Interviewer: Which surface of the target, a phage S-adenosyl-L-methionine hydrolase, does this nanobody cover?

The target sequence is MQRHLIYCGLDSQAMDNDQADQLVRDLAIKHFPNGHTIHEATGRWAGAFGACDELTLIVEVWEVNGFNKPTIGRFALDYKDQAQQEAVVILTVPCESVVI

The starting nanobody is QVQLQESGGGSVQAGGSLTLSCAASGYTRSIREMGWFRQAPGKENEGVAAIRVYKGITTYADSVKGRFTISRDNAKDTVYLRMNSLKPEDTAIYYCASIVKESPLSPATFYWGQGTQVTVSS

Structure prediction before any mutation:
Amino acid sequence: MQRHLIYCGLDSQAMDNDQADQLVRDLAIKHFPNGHTIHEATGRWAGAFGACDELTLIVEVWEVNGFNKPTIGRFALDYKDQAQQEAVVILTVPCESVVI
Amino acid sequence: QVQLQESGGGSVQAGGSLTLSCAASGYTRSIREMGWFRQAPGKENEGVAAIRVYKGITTYADSVKGRFTISRDNAKDTVYLRMNSLKPEDTAIYYCASIVKESPLSPATFYWGQGTQVTVSS
């Protein structure tokens, strides 16, 4: 069982933050209709004159029964292309779950 | 990776004007901030002006506020520093700098130009 976390930074040459937010959500339902979770986050770093940040959406999907296995890469490339990103990071973490 | 090339330095009399340029190349979509630092002989390096690329926010050192203007041409990946009402104390080597994040998880990295000399004579 694998947990995938797709980090979508919302700063973009092609659109503003509200548009990028909506794009991530639209692409998530398109590529992961069987379910996904979106985490809202803020990346931070030191700039030349103080703290800088970037709003980030993290799309979490679990690999279940092998369906839609190639869609993780397709979602990431789709966002990268439409939002003109240099890179999109995918973290894959082994996991176990129990339903009660 | 980002490379920075400065131009536009030189000598000018007090009260004069100069415009510095910094052209960026390489992974320019990853640049989050560009700006200018300067170092005068015997002094520490100081921030002069910066622009946040995606947010458009500009910031200035108090010593240059009202005299210097930073701007960016998004189509050319180039920032400009227009320096008006120059004083002898503005004499320094001016360095272009960029802050790059290649992805949300990547560390922020500074890239520096080679520097361009600005000399303001009385």

Designer: Numbering each chain sequentially, without an antibody scheme, it covers target strands bearing Y7, W45, V89 and L91, and loops around D11, A48 and E86. All structures and substitution effects here come from computational prediction, and none is measured. Each variant is compared with the parent sequence, the best design so far.

Interviewer: What does Y54L+T59K do in CDR2?

Designer: It is predicted to be damaging. Both new residues keep their target partners, D11 to S12 and Q13 for L54, and F49 for K59. Binder R52 gains contacts while P104 loses target Y7, so the contacts offer no clear explanation.

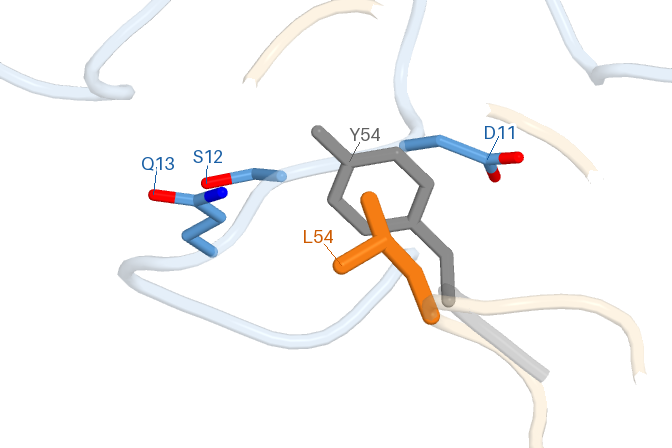
Y54L beside target D11, S12 and Q13, with the old side chain gray, the new one orange and target residues blue. Each close-up shows one of several predicted models, with close polar atoms joined by dashes; the description keeps to bonds found in a majority of the models.

Interviewer: And S30K+T59F+I99Y, one in each CDR?

Designer: The prediction is severely damaging, with no reliable placement of the nanobody. In the parent sequence, these positions lie by target E86, F49 and G47 respectively. Larger side chains may crowd the interface, but none can be blamed individually.

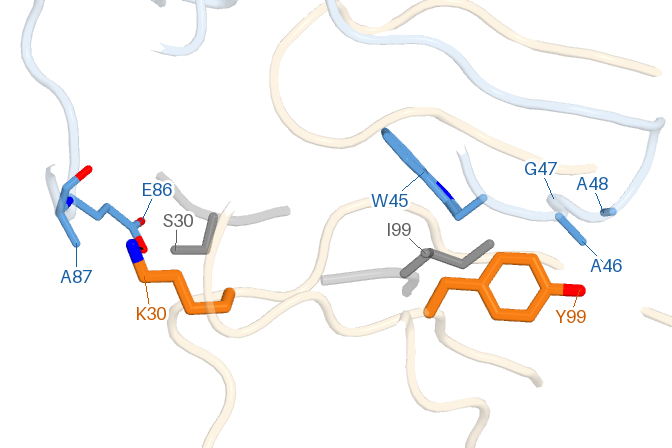
I99Y and S30K with target W45 to A48, E86 and A87.

Interviewer: What about R52M+T59S+I99Y?

Designer: This is also predicted to be very damaging. In CDR2, M52 still touches target C52 but loses arginine's hydrogen bond to the target A51 backbone. S59 keeps target F49, and Y99 covers target G47 and A48. The missing bond or tyrosine's bulk could be responsible.

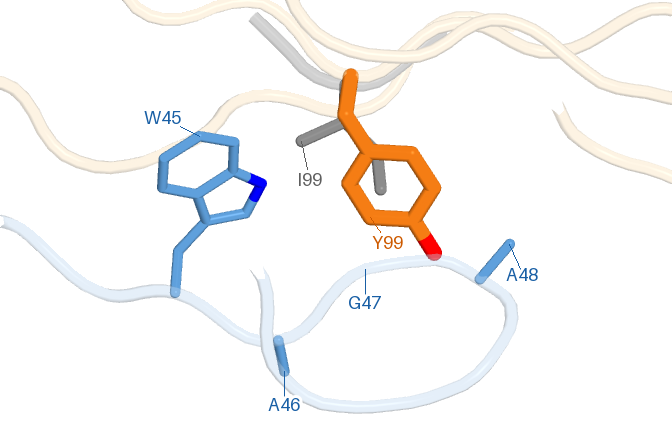
I99Y beside target W45, A46, G47 and A48.

Interviewer: How does Y54R+E102I+P104V fare?

Designer: It comes out as damaging. R54 bonds to the target D11 backbone and pairs with target E54, but gives up tyrosine's packing against S12 and Q13. Binder R29 also leaves Q13. The substituted CDR3 positions keep their contacts, so poorer coverage of that target loop is a plausible cause.

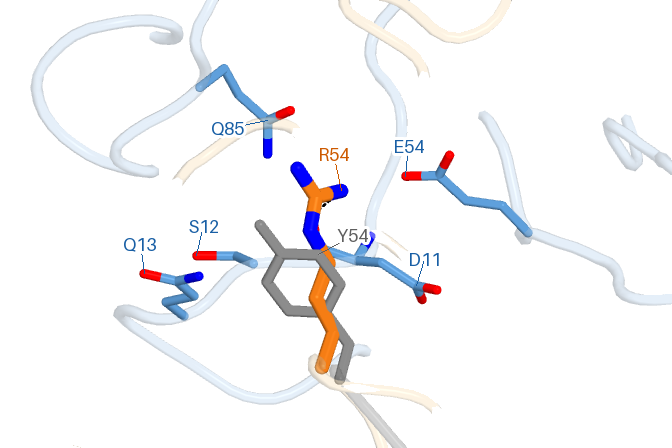
Y54R with target D11, S12, Q13 and E54.

Interviewer: What happens with S103T+P104V in CDR3?

Designer: The pair is predicted to be advantageous and enters the parent sequence. Serine only grazes target V89, whereas threonine rests against it, perhaps because its extra methyl suits that nonpolar side chain. V104 keeps target Y7, though not T56 in this model, and binder R29 gains a backbone hydrogen bond to target E86.

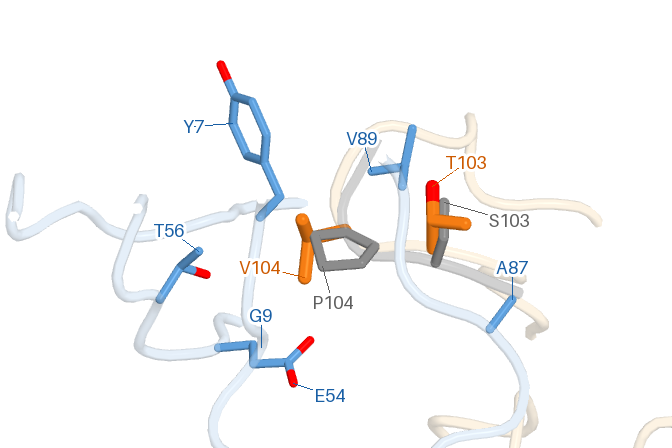
P104V and S103T with target Y7, T56, A87 and V89.

Interviewer: And R29L+F110W?

Designer: Predicted to be advantageous, these are both carried forward. In CDR1, L29 gives up a salt bridge to target E86 but retains the backbone bond and the packing against Q13 and E86. In CDR3, F110 has no consistent partner, while the larger W110 reaches target G47 and A48. Such small residues probably let a broad ring lie close to the backbone.

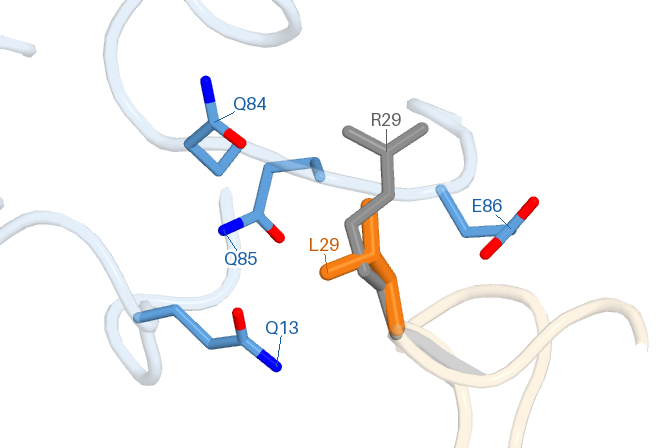
R29L beside target Q13, Q84, Q85 and E86.

Interviewer: What comes of Y54A+S106M?

Designer: The expected effect is damaging. A54 keeps target D11 but loses S12 and Q13, and CDR3 position 106 makes no lasting contact either way. Binder R52 and K55 lose salt bridges to target D53 and D11, which may outweigh a new backbone bond from binder T28 to target Q13.

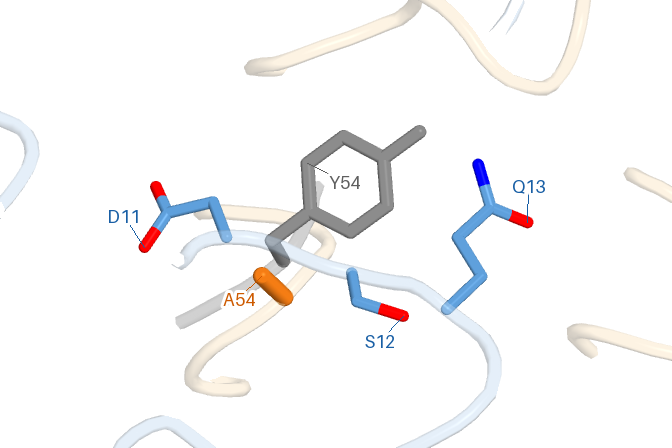
Y54A beside target D11, S12 and Q13.

Interviewer: How about R52Y+T103V+L105E?

Designer: That is predicted to be highly damaging, and no dependable binding arrangement emerges. In the parent sequence, L105 sits on target Y7, V89 and L91, a hydrophobic patch where burying glutamate should be costly. Tyrosine also cannot reproduce binder R52's salt bridge to target D53.

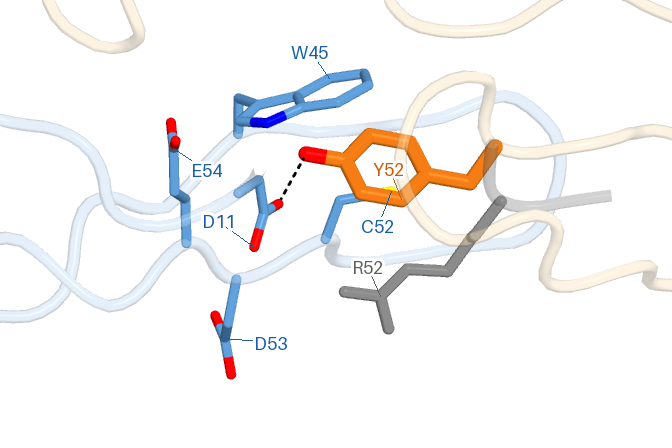
R52Y with target D11, W45, C52 and D53.

Interviewer: What does S30T+V104A do?

Designer: It is strongly damaging in the prediction. T30 in CDR1 still meets target E86, but A104 only skims target Y7 and T56, where valine packs. Binder L29 loses its backbone bond and R52 its salt bridge, suggesting a wider loosening that either substitution could cause.

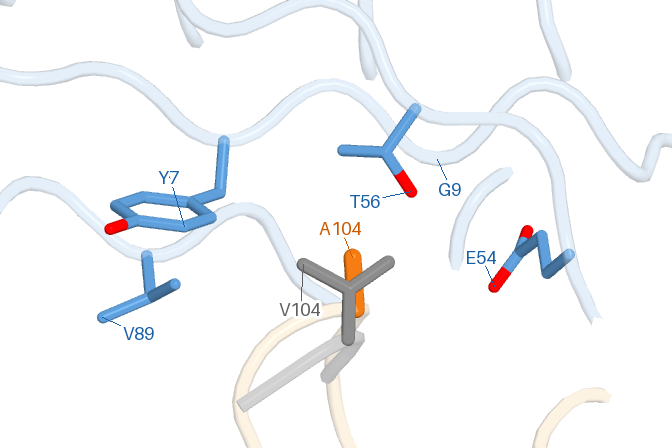
V104A with target Y7, G9, E54 and T56.

Interviewer: And T103A+L105P+W110F, all in CDR3?

Designer: Together they are predicted to be damaging. A103 loses target A87, P105 loses target L91, and F110 leaves target G47 and A48, merely brushing A46. Each side chain shrinks, so the loop probably covers the nonpolar surface less fully.

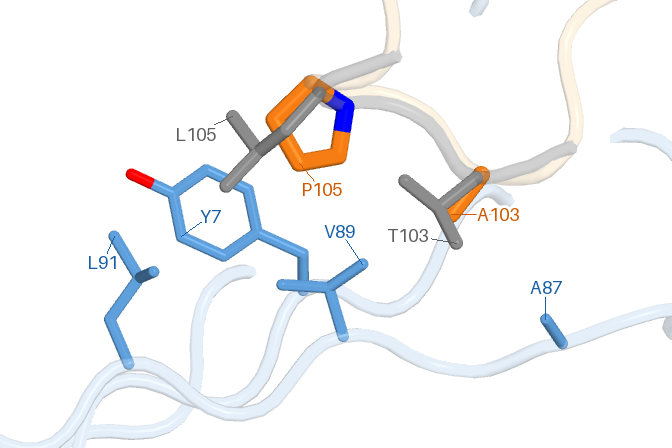
L105P and T103A with target Y7, A87, V89 and L91.

Interviewer: What about L29Y+A50R?

Designer: A severely damaging result is predicted, without a trustworthy model of the complex. In the parent sequence, L29 fits against target Q13 and E86, and A50 in CDR2 lies against target F49. Either site may lack room for a much larger residue.

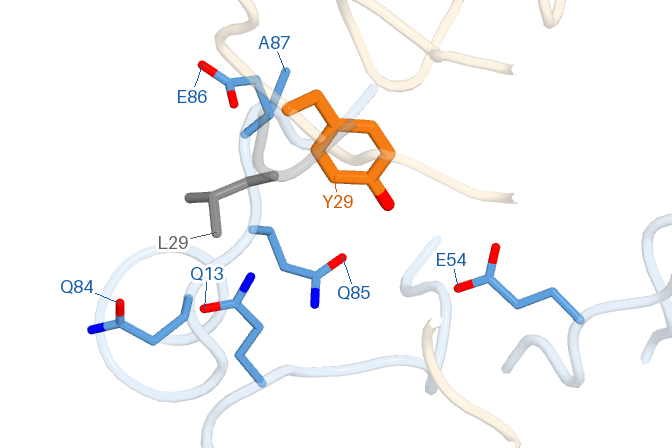
L29Y, overlaid on the earlier design's pose, with target Q13, Q84, Q85 and E86.

Interviewer: How does Y27H+Y54A+K55S fare?

Designer: It is predicted to be advantageous and becomes the parent sequence. H27 in CDR1 keeps target E86, A54 touches only target D11, and S55 drops lysine's salt bridge to D11. Meanwhile binder T28 gains a backbone bond to target Q13, and L29 trades Q13 for target Q84 and Q85. Y54A brings similar shifts in its damaging pairing with S106M, so its companions seem to matter, though the contacts do not show how.

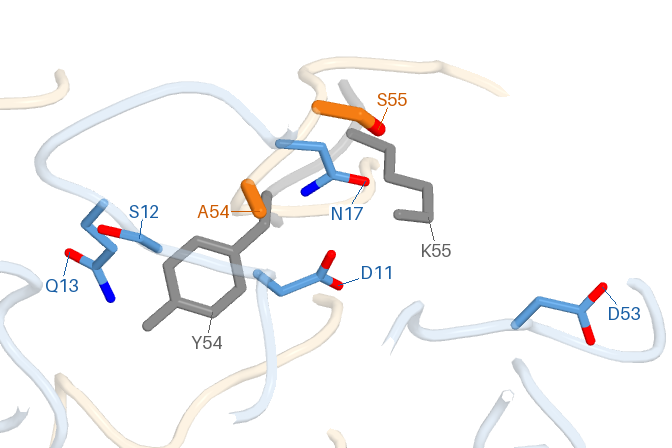
Y54A and K55S with target D11, S12, Q13 and D53.

Interviewer: What happens with H27R+E102M+V104S?

Designer: This variant is predicted to be tolerated, with essentially no change, so the parent sequence stays. R27 forms a salt bridge with target E86, and M102 replaces a like charge near E86 with packing. S104 has only glancing contact with target Y7, G9 and T56. Gains at the acidic residue may offset the loss of valine's packing.

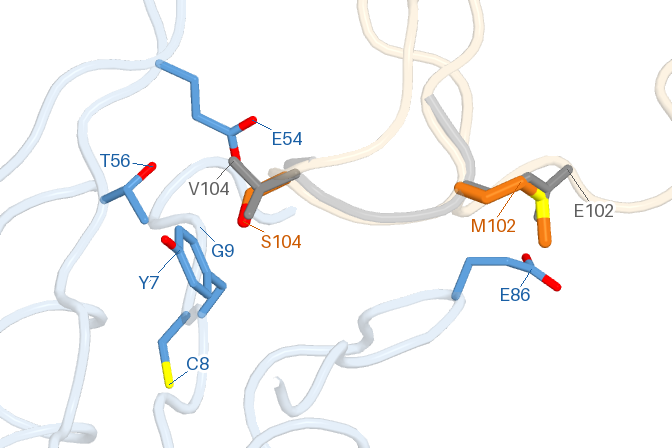
V104S and E102M with target Y7, G9, T56 and E86.

Interviewer: And R32H+T103W+V104W?

Designer: The prediction is very damaging, leaving the nanobody's position uncertain. R32 in CDR1 normally lies against target W45 and pairs with target E54, a role that shorter, mostly neutral histidine is unlikely to fill. Adjacent tryptophans may also be too bulky against the target strands.

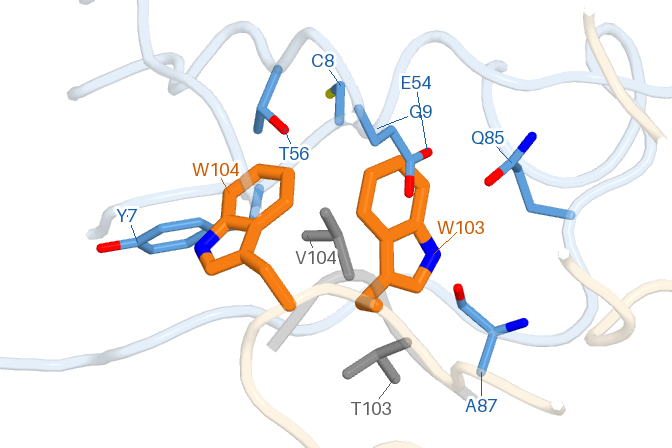
V104W and T103W, overlaid on the earlier design's pose, with target Y7, G9, T56 and A87.

Interviewer: What comes of R52I+E102Y+L105I?

Designer: It is expected to be damaging. Binder R52 pairs with target D11, packs against W45 and C52, and bonds to the D53 backbone, whereas isoleucine just grazes C52. I105 loses target L91. New packing of Y102 against target E86 and A87 apparently does not compensate.

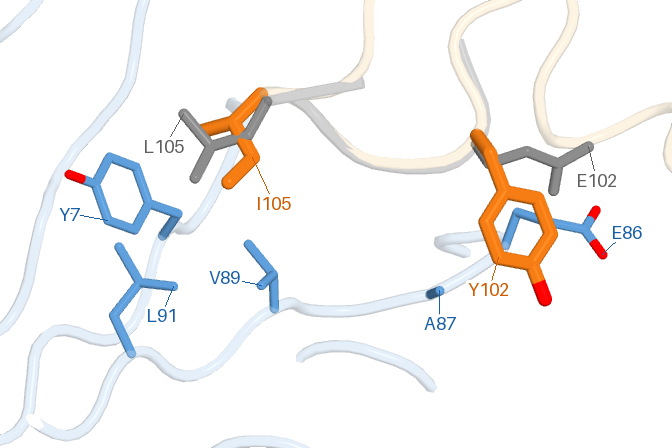
L105I and E102Y with target Y7, E86, A87, V89 and L91.

Interviewer: How about S30H+T103V?

Designer: These are predicted to be strongly damaging. H30 leaves target E86 and lightly touches V89, while V103 moves from target A87 and V89 to Y7. Binder H27, T28 and L29 all lose contacts, suggesting that the whole nanobody shifts.

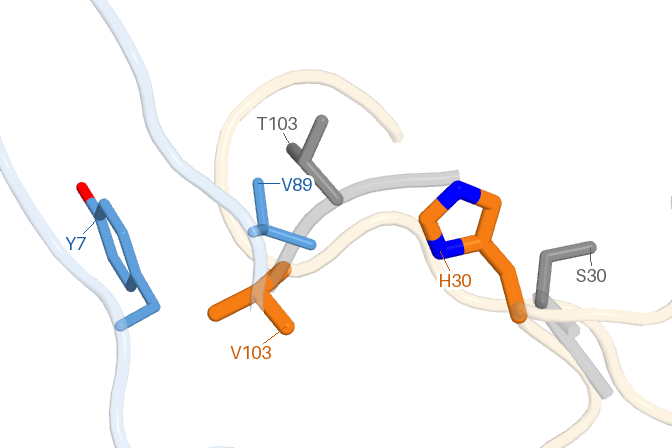
T103V and S30H with target Y7 and V89, the old binder overlaid on the new pose.

Interviewer: Which design is best overall?

Designer: The one carrying S103T+P104V, R29L+F110W and Y27H+Y54A+K55S. It is predicted to be far better than the start, with a confidently modelled interface.

Its sequence is QVQLQESGGGSVQAGGSLTLSCAASGHTLSIREMGWFRQAPGKENEGVAAIRVASGITTYADSVKGRFTISRDNAKDTVYLRMNSLKPEDTAIYYCASIVKETVLSPATWYWGQGTQVTVSS

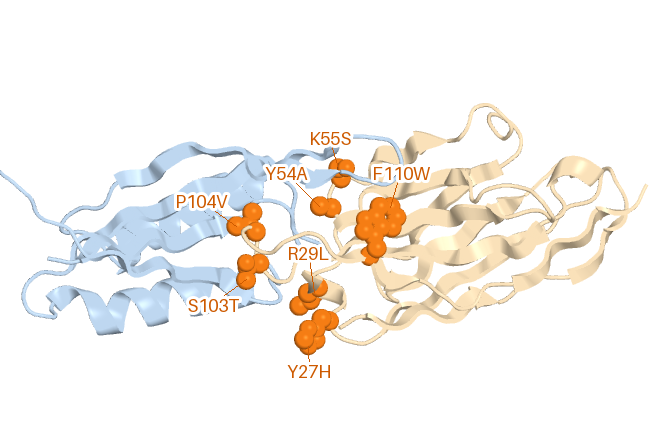
The whole final complex, with the target pale blue, the binder pale orange and side chains that differ from the start as orange spheres.

Interviewer: What does this target want from a binder?

Designer: The substitutions come in groups, so individual preferences are inferences. In CDR3, the predictions favor medium-sized, largely nonpolar side chains over target Y7, V89 and L91, as T103, V104 and L105 provide, and a broad W110 ring over target G47 and A48. They favor arginines at binder positions 32 and 52, which both pack against target W45 and reach acidic partners. CDR1 does well lying along target Q13 and Q84 to E86, with L29 and backbone hydrogen bonds, while binder positions 54 and 55 can be small together, at least alongside H27.

The predictions disfavor variants that put a charge at binder position 105, replace either arginine, trim several CDR3 side chains at once, or add bulk at 30, 50, 99, 103 or 104.